The starting design is an antibody Fv directed at a DUF768 domain-containing protein from an unclassified Hyphomicrobium. Its heavy-chain loops lie across a mostly helical surface, while light CDR-L2 reaches a neighbouring target loop. All structures and binding effects described here are computed predictions rather than measurements.

Target sequence: MSTRTTKFLTDWLRWHVVGRVASAEDIPALAAKCLHDAWSEGISRYDLEGAVGSLEDCIREGLLQVKK

Starting design: VH: QVQLVQSGAEVKKPGSSVKVSCKASGGTFKIFSVGWVRQAPGQGLEWVGSVFLVLDIVNYARKFQGRVTITADKSSNIAYMELTSLRFEDTAVYYCARGVVFIDDDTDDPIYGGMFVWGQGTTVTVSS VL: QSALTQPPSASGSPGQSVTISCTGTYNDIGAYDSVSWYQQHAGKVPKLMIFEVSNRPSGVPDRFSGSKSGNTASLTVSGLQAEDEADYYCSSYDDSLDTTVFGGGTKLTVL

Modelled complex:
């Protein structure tokens, strides 16, 4: 896994996910935003998911709580 | 929601070893760190070490260097802390906790942040 | 022998504000915005109250606030309530050790 992709994803999660509560419906939108921001940095979906598997699951795991 | 479930209490003799497990349920450790923190009876929190799996980085507090080994199993989402050559002063509750990491722009080193999710703790008692 | 220095105790009356200090060095608190504060009630697991100097996780009351200046971080508890009586620990990443370090803890008493 590349340091560049790791750095992007850890920073992105810190700004958007960590310490927060969201609903299950918010997770696809957060993932879409993450992919959009990654594209702006030249990082593909393939790069991100190679690092963590499912991006949606990664976001779900980073949230303090997911409301149903 | 991620929960950290630790292995059960241990009673050990001086000179022996203990291996505590920490399993993430509902999540993984990949992009997050697993830190180990202990607390002796009536004492404060003391950092033992951590693992950051995605970059295969392990760090140990200087006090434990040479006696502690922290590992993680990527396939089972279980982290382990093994402490050898146990002494009476190693009697403590050992916590695993999952934290955030950010990468230093200049060094590419992980900077360990807050620990958001804590295991229930594992009491290790060292007695003869 | 904590890497970060906290007063061993602090106290205040209900409704007052209390500030707990956490003093480190250029290599830890001064190096990065990595300060965290944990609350621990007797017999309980520590709870993260503040991360990255001043951020509150969701669900932490806004009467808890954090800041830093130079090598000293501060936790301020305003509108003090009985349930705030607990031990409080600061932590920071230490660049020279490549590891997290904790303060020795502060016992907060509500009078």
């Amino acid at each position: 896994m590349s340091t560049r992709t790791t750095k992007f994803l850890t920073d992105w999660l810190r700004w958007h996910v960590v310490g927060r509560v969201a609903s299950a419906e918010d997770i696809p939108a957060l993932a879409a935003k993450c992919l959009h921001d990654a594209w702006s940095e030249g990082i593909s979906r393939y790069d991100l998911e190679g690092a963590v598997g499912s991006l949606e699951d990664c976001i779900r795991e980073g949230l303090l709580q997911v409301k149903k | 929601q991620v929960q950290l479930v630790q292995s059960g209490a241990e009673v050990k003799k001086p000179g022996s070893s203990v291996k505590v497990s920490c399993k993430a349920s509902g999540g993984t450790f990949k992009i997050f760190s697993v830190g180990w923190v202990r607390q002796a009876p009536g004492q404060g929190l003391e950092w033992v070490g951590s693992v950051f799996l995605v970059l295969d980085i392990v760090n140990y507090a200087r006090k434990f260097q040479g006696r502690v080994t922290i590992t993680a199993d990527k396939s089972s989402n279980i982290a382990y802390m093994e402490l050898t050559s146990l002494r009476f002063e190693d009697t403590a509750v050992y916590y695993c906790a999952r934290g955030v990491v950010f990468i230093d722009d200049d060094t590419d080193d992980p900077i360990y942040g807050g620990m958001f999710v804590w295991g229930q703790g594992t009491t290790v008692t060292v007695s003869s | 022998q904590s890497a970060l220095t906290q007063p061993p105790s602090a106290s205040g009356s209900p409704g007052q504000s209390v500030t707990i200090s956490c003093t480190g060095t250029y290599n830890d608190i001064g190096a990065y915005d990595s300060v965290s504060w944990y609350q621990q009630h007797a017999g309980k697991v520590p709870k993260l109250m503040i991360f990255e100097v001043s951020n509150r996780p969701s669900g932490v009351p806004d009467r808890f606030s954090g800041s830093k200046s130079g090598n000293t971080a501060s936790l301020t508890v305003s509108g003090l309530q009985a349930e705030d009586e607990a031990d409080y620990y600061c932590s920071s990443y230490d660049d020279s050790l490549d590891t997290t370090v904790f303060g020795g803890g502060t016992k907060l008493t509500v009078l």

Numbering is sequential along each chain. Heavy Ile31 and Phe32 cover a largely nonpolar patch around target Leu13, and CDR-H2 rests on target Met1 and Thr6. CDR-H3 spans target Lys7, Arg14 and Val18, with heavy Arg98 hydrogen bonding to the backbone of target Glu61. Light Glu52 forms a salt bridge with target Arg14. Each mutant is made from, and compared with, the best design so far, called the template.

## Heavy Phe102 to Leu

Changing heavy Phe102 to Leu gives a mutant that ranks far worse. The phenylalanine lies against target Arg14, whereas the mutant cannot be placed reliably on the target. An aromatic face suits arginine's flat, charged group, and leucine probably cannot replace it.

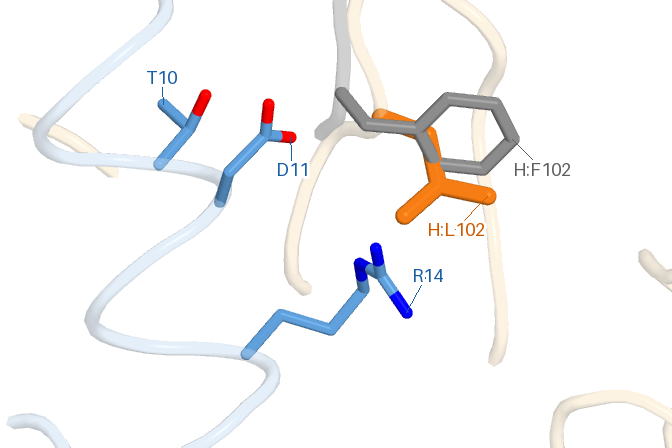
Heavy Phe102 to Leu near target Thr10, Asp11 and Arg14, with the old side chain gray, the new one orange and target residues blue. These views use one predicted model apiece and draw its polar contacts as dashes; only those that persist from model to model count as bonds in the text.

## Light Ser58 to Tyr

The light Ser58 to Tyr mutant ranks better and becomes the template. This CDR-L2 position keeps its backbone hydrogen bond with target Gly19, gives up serine's side-chain bond, and shifts its packing from target Arg20 to Val21. Laying a ring against that nonpolar strand residue seems to outweigh the lost bond.

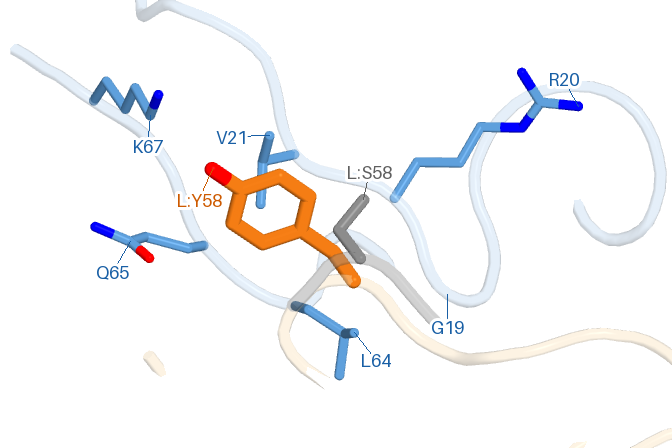
Light Ser58 to Tyr beside target Gly19, Arg20 and Val21.

## Heavy Val54 to Pro

Heavy Val54 to Pro ranks about the same, so valine stays. Both small nonpolar residues touch target Met1 from CDR-H2. Other contacts shuffle, with heavy Ile31 trading target Val52 for Met1, to no net advantage.

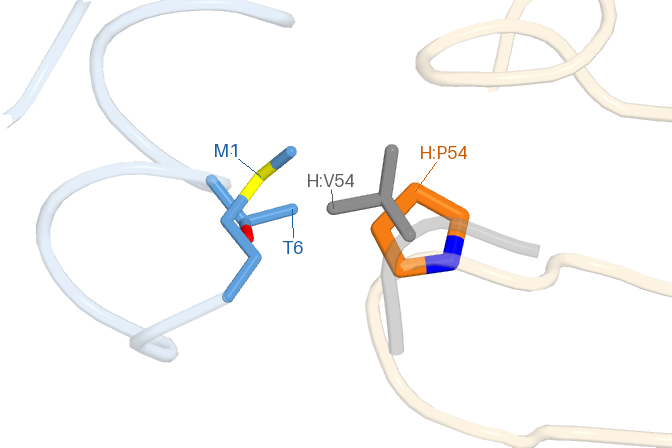
Heavy Val54 to Pro with target Met1 and Thr6.

## Heavy Lys30 to Glu and Phe52 to Leu

Together, heavy Lys30 to Glu and Phe52 to Leu rank far worse. The original residues meet target Val52 and Thr6, respectively, but the mutant has no dependable binding geometry. Putting an acid near target Glu61 could be responsible, as could removing the ring over target Thr6.

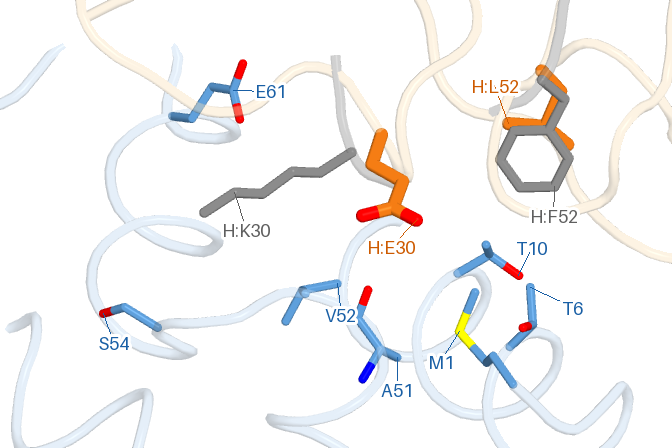
Heavy Lys30 to Glu and Phe52 to Leu, with target Thr6, Val52 and Glu61.

## Heavy Asp108 to Glu and light Tyr58 to Ile

Combining heavy Asp108 to Glu with light Tyr58 to Ile makes the design rank far worse. In the template, the aspartate touches target Thr3 and the tyrosine engages target Gly19 and Val21. The mutant's placement is too uncertain to read. Beta-branched isoleucine may fit poorly against the target loop, though the longer acid cannot be ruled out.

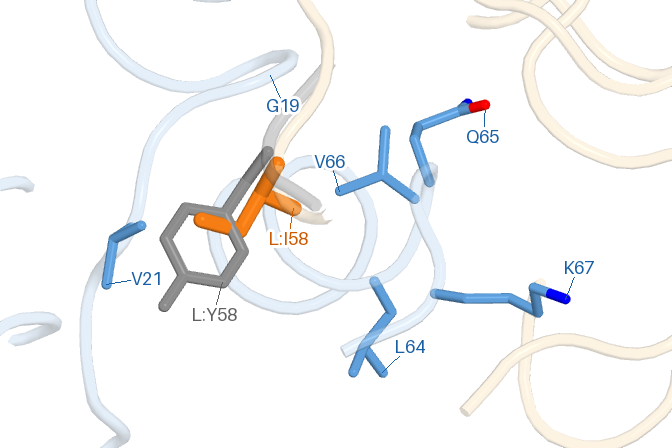
Light Tyr58 to Ile near target Gly19, Val21 and Leu64.

## Heavy Lys30 to Arg

The ranking is essentially unchanged by heavy Lys30 to Arg, and lysine is retained. Either side chain rests against target Val52, presumably because both offer a long aliphatic stem beneath a positive tip.

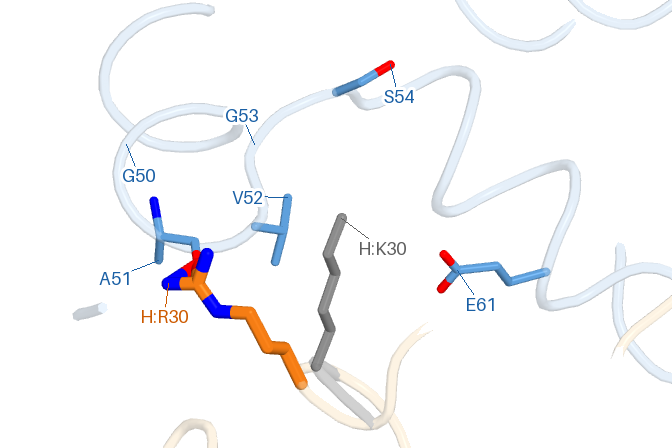
Heavy Lys30 to Arg alongside target Ala51, Val52 and Glu61.

## Heavy Leu55 to Met

Heavy Leu55 to Met ranks level with the template and is not kept. Methionine reproduces leucine's contact with target Thr6, suggesting that a similarly sized nonpolar side chain serves equally well.

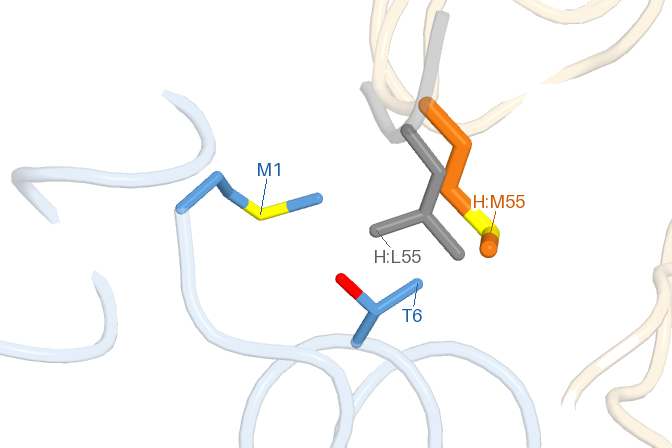
Heavy Leu55 to Met next to target Met1 and Thr6.

## Heavy Leu55 to Phe and Phe116 to Tyr

A mutant carrying heavy Leu55 to Phe and Phe116 to Tyr ranks far worse. The template's leucine meets target Thr6 and its phenylalanine covers target Val18 and Gly19, while the mutant yields no trustworthy complex. The added ring may crowd CDR-H2, or the new hydroxyl may be buried without a partner.

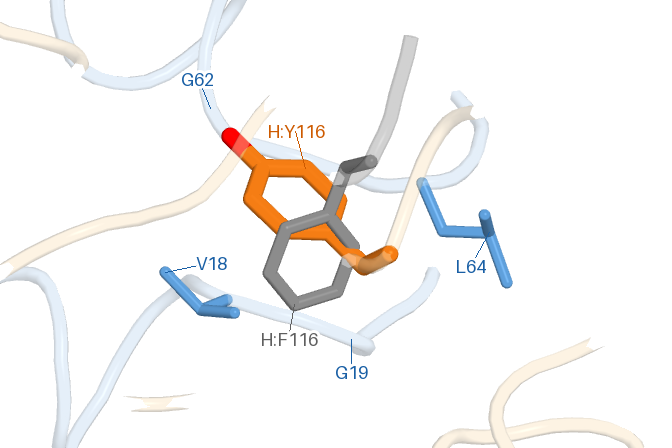
Heavy Phe116 to Tyr among target Val18, Gly19, Gly62 and Leu64.

## Heavy Ile103 to Asp

Changing heavy Ile103 to Asp leaves the design ranking far worse. Isoleucine leans on target Lys7, and although aspartate might seem a natural partner for lysine, no convincing bound arrangement emerges. The position probably needs bulk against the lysine's hydrocarbon stem more than an opposite charge.

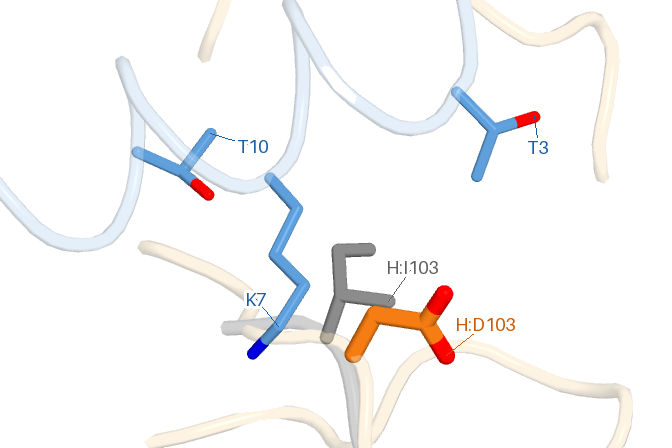
Heavy Ile103 to Asp with target Thr3, Lys7 and Thr10.

## Heavy Gly27 to Leu and Val100 to Tyr

With heavy Gly27 to Leu and Val100 to Tyr, the mutant ranks better, and both substitutions enter the template. Glycine hardly reaches target Glu61, whereas leucine lies against target Asp57 and Glu61 and hydrogen bonds to the latter through its backbone. Tyrosine keeps valine's contact with target Val18.

Elsewhere, light Glu52 gains packing against target Arg14, and heavy Gln1 loses touch with target Gln65. The larger side chains plausibly fill out the interface, but neither can be credited alone.

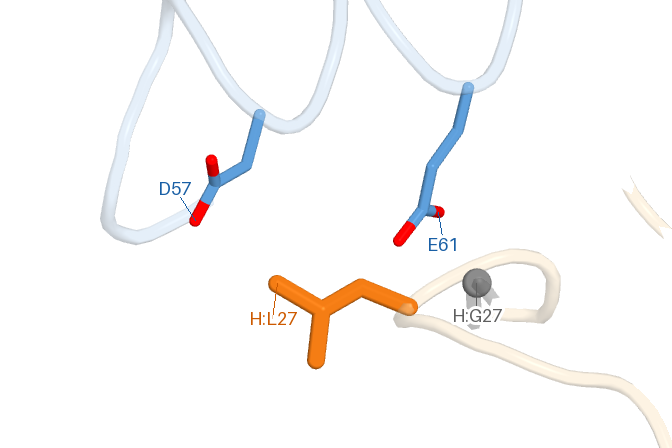
Heavy Gly27 to Leu beside target Asp57 and Glu61.

## Heavy Tyr100 to Val and Asp105 to Pro

Pairing heavy Tyr100 to Val with Asp105 to Pro ranks worse. Valine still reaches target Val18, and heavy Asp108 gains contact with target Thr3, but proline only grazes target Lys7 where aspartate makes a salt bridge. The cost could come from the lost charge pair, a constrained CDR-H3 backbone or the missing tyrosine ring.

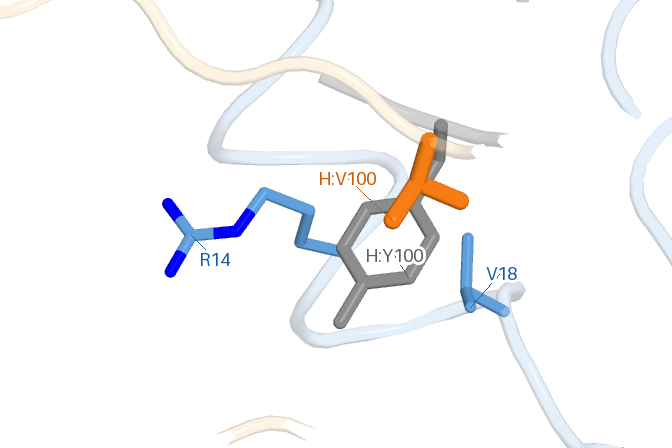
Heavy Tyr100 to Val near target Arg14 and Val18.

## Heavy Ile103 to Trp

Heavy Ile103 to Trp ranks better and is carried forward. Tryptophan preserves the packing against target Lys7 and adds a hydrogen bond to target Thr10, which heavy Val101 now also contacts. The indole appears to supply both the nonpolar surface that aspartate lacks and a donor that isoleucine lacks.

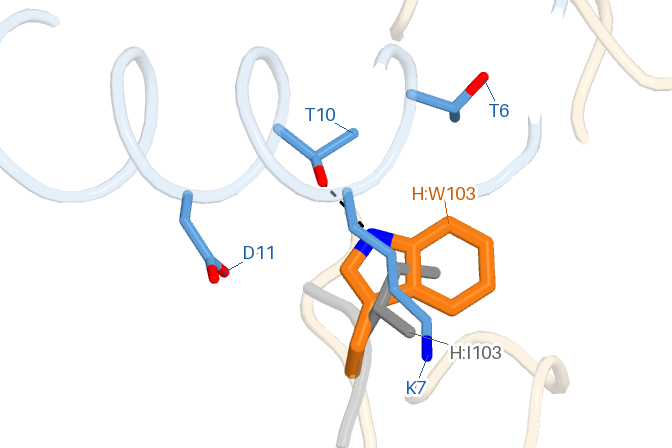
Heavy Ile103 to Trp with target Thr6, Lys7, Thr10 and Asp11.

## Heavy Val101 to Ala and light Pro57 to Leu

The combination of heavy Val101 to Ala and light Pro57 to Leu ranks worse. Alanine gives up most of valine's contact with target Thr10. Leucine settles against target Gly19 and Leu64, which proline only brushes, but heavy Phe116 loses target Leu64 and light Phe51 loses target Val18. Leucine may be displacing its neighbours, although the smaller alanine could equally explain the result.

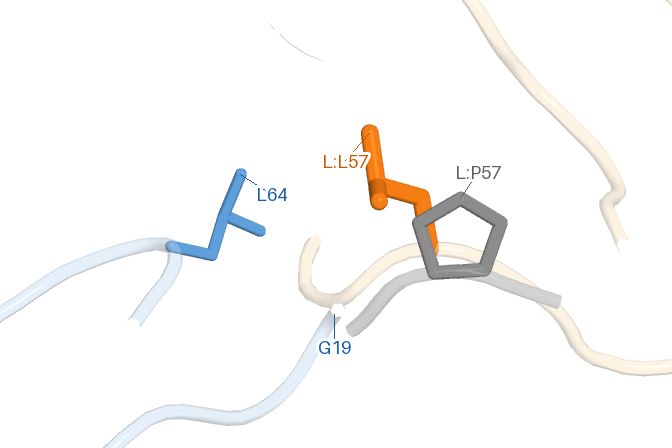
Light Pro57 to Leu beside target Gly19 and Leu64.

## Heavy Phe102 to Gly and Phe116 to Trp

Introducing heavy Phe102 to Gly and Phe116 to Trp produces a mutant that ranks far worse. Glycine loses the packing against target Arg14 and finds no lasting replacement. Tryptophan keeps target Val18 but exchanges Gly19 and Leu64 for Gly62, and new contacts elsewhere do not compensate. Since leucine alone at heavy position 102 is so damaging, losing that ring is the likelier cause, though tryptophan may contribute.

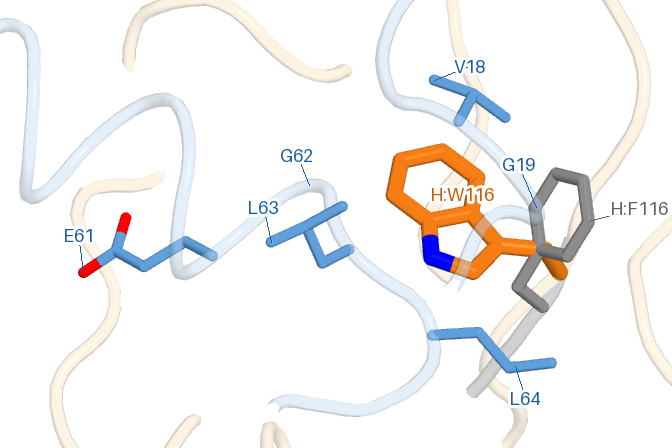
Heavy Phe116 to Trp among target Val18, Gly19, Gly62 and Leu64.

## Heavy Val58 to Thr

Heavy Val58 to Thr makes little difference to the ranking and is not adopted. Neither residue contacts the target consistently from this part of CDR-H2. Light Glu52 loses its packing against target Arg14, apparently at little cost.

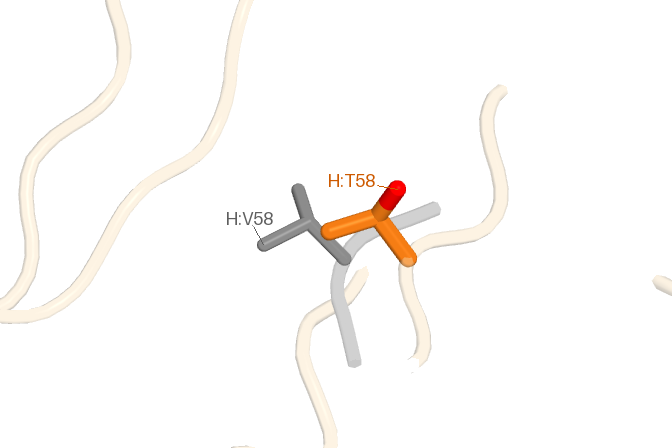
Heavy Val58 to Thr, with no target residue close enough to draw.

## Heavy Leu27 to Thr

The heavy Leu27 to Thr mutant ranks on a par with the template, which keeps leucine. Threonine replaces packing against target Glu61 with backbone and side-chain hydrogen bonds to it, while light Glu52 again loses its packing against target Arg14. Polar and nonpolar ways of meeting this target glutamate seem comparable.

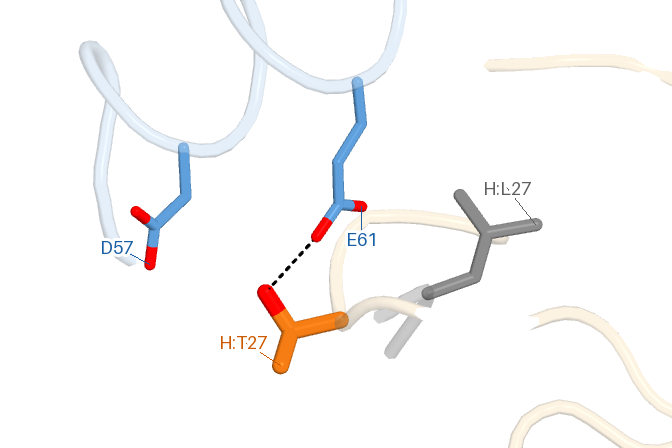
Heavy Leu27 to Thr next to target Asp57 and Glu61.

## Heavy Phe116 to Ile

After changing heavy Phe116 to Ile, the design ranks about the same, and phenylalanine stays. Isoleucine holds target Val18 but lets go of Gly19 and Leu64, while heavy Thr28 gains a hydrogen bond to target Glu61. Nonpolar contact with target Val18 may matter more here than an aromatic ring.

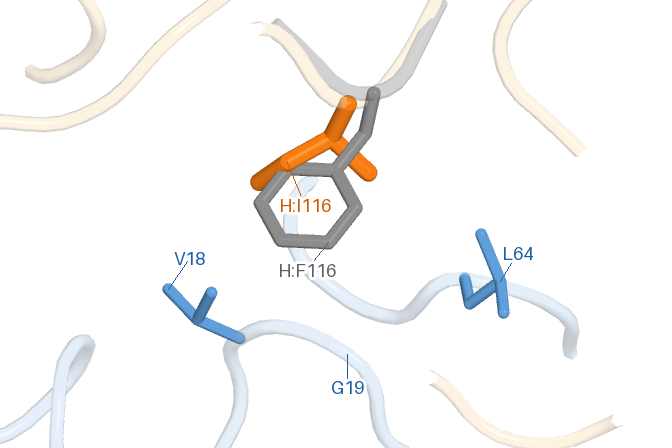
Heavy Phe116 to Ile with target Val18, Gly19 and Leu64.

## Light Asp33 to Asn

Light Asp33 to Asn leaves the ranking much as it is, so the template stands. This CDR-L1 position has no persistent target contact with either residue, which probably explains why removing its charge matters little.

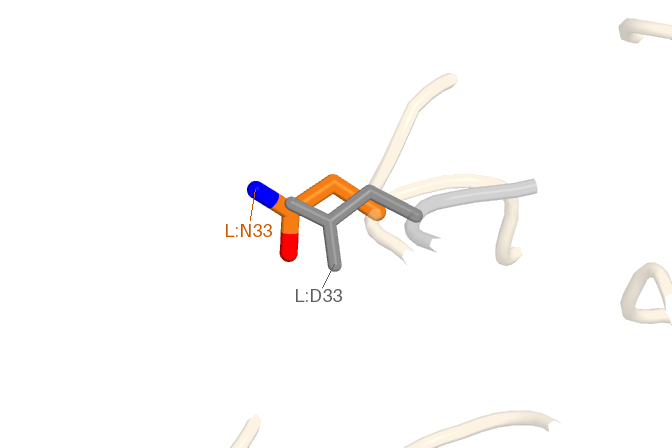
Light Asp33 to Asn, with no target residue within drawing range.

## The resulting design and what the target favors

The best design carries light Ser58 to Tyr together with heavy Gly27 to Leu, Val100 to Tyr and Ile103 to Trp. It ranks far better than the starting design, and its interface is predicted with confidence.

Final design: VH: QVQLVQSGAEVKKPGSSVKVSCKASGLTFKIFSVGWVRQAPGQGLEWVGSVFLVLDIVNYARKFQGRVTITADKSSNIAYMELTSLRFEDTAVYYCARGYVFWDDDTDDPIYGGMFVWGQGTTVTVSS VL: QSALTQPPSASGSPGQSVTISCTGTYNDIGAYDSVSWYQQHAGKVPKLMIFEVSNRPYGVPDRFSGSKSGNTASLTVSGLQAEDEADYYCSSYDDSLDTTVFGGGTKLTVL

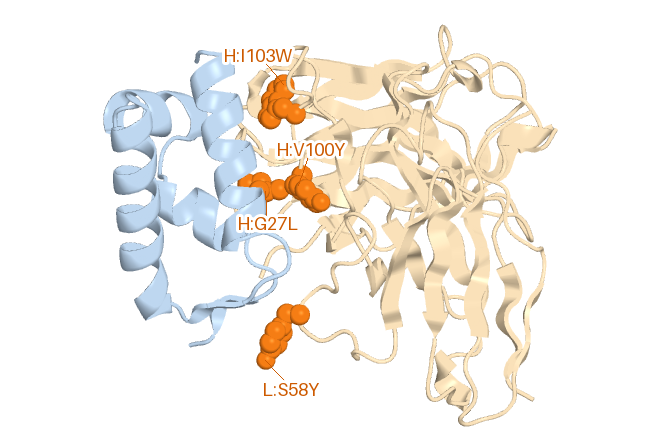
The whole final complex, with the target pale blue, the binder pale orange and side chains that differ from the start as orange spheres.

The predictions favor an aromatic-rich CDR-H3 along the target's Lys7 to Arg14 helix. The clearest cases are heavy Phe102 against target Arg14 and heavy Trp103 against target Lys7, with its hydrogen bond to target Thr10. Light Tyr58 adds a favored ring over target Val21 while keeping the backbone bond to target Gly19. Heavy Tyr100 meets target Arg14 and Val18, though its support comes only from paired substitutions. Heavy Ile31, Phe32 and Arg98 and the light Glu52 salt bridge remain in the modelled interface, but are never varied.

There is more latitude elsewhere on the heavy chain: Leu or Thr at 27, Lys or Arg at 30, Val or Pro at 54, Leu or Met at 55, and Phe or Ile at 116 rank alike. The predictions argue most directly against removing the ring at heavy 102 or placing aspartate at heavy 103. With less certainty, because these changes come in pairs, they also disfavor reversing the charge at heavy 30, shrinking heavy 52 or 101, enlarging heavy 55 or 116 with bulkier aromatics, and giving up the heavy Asp105 salt bridge to target Lys7.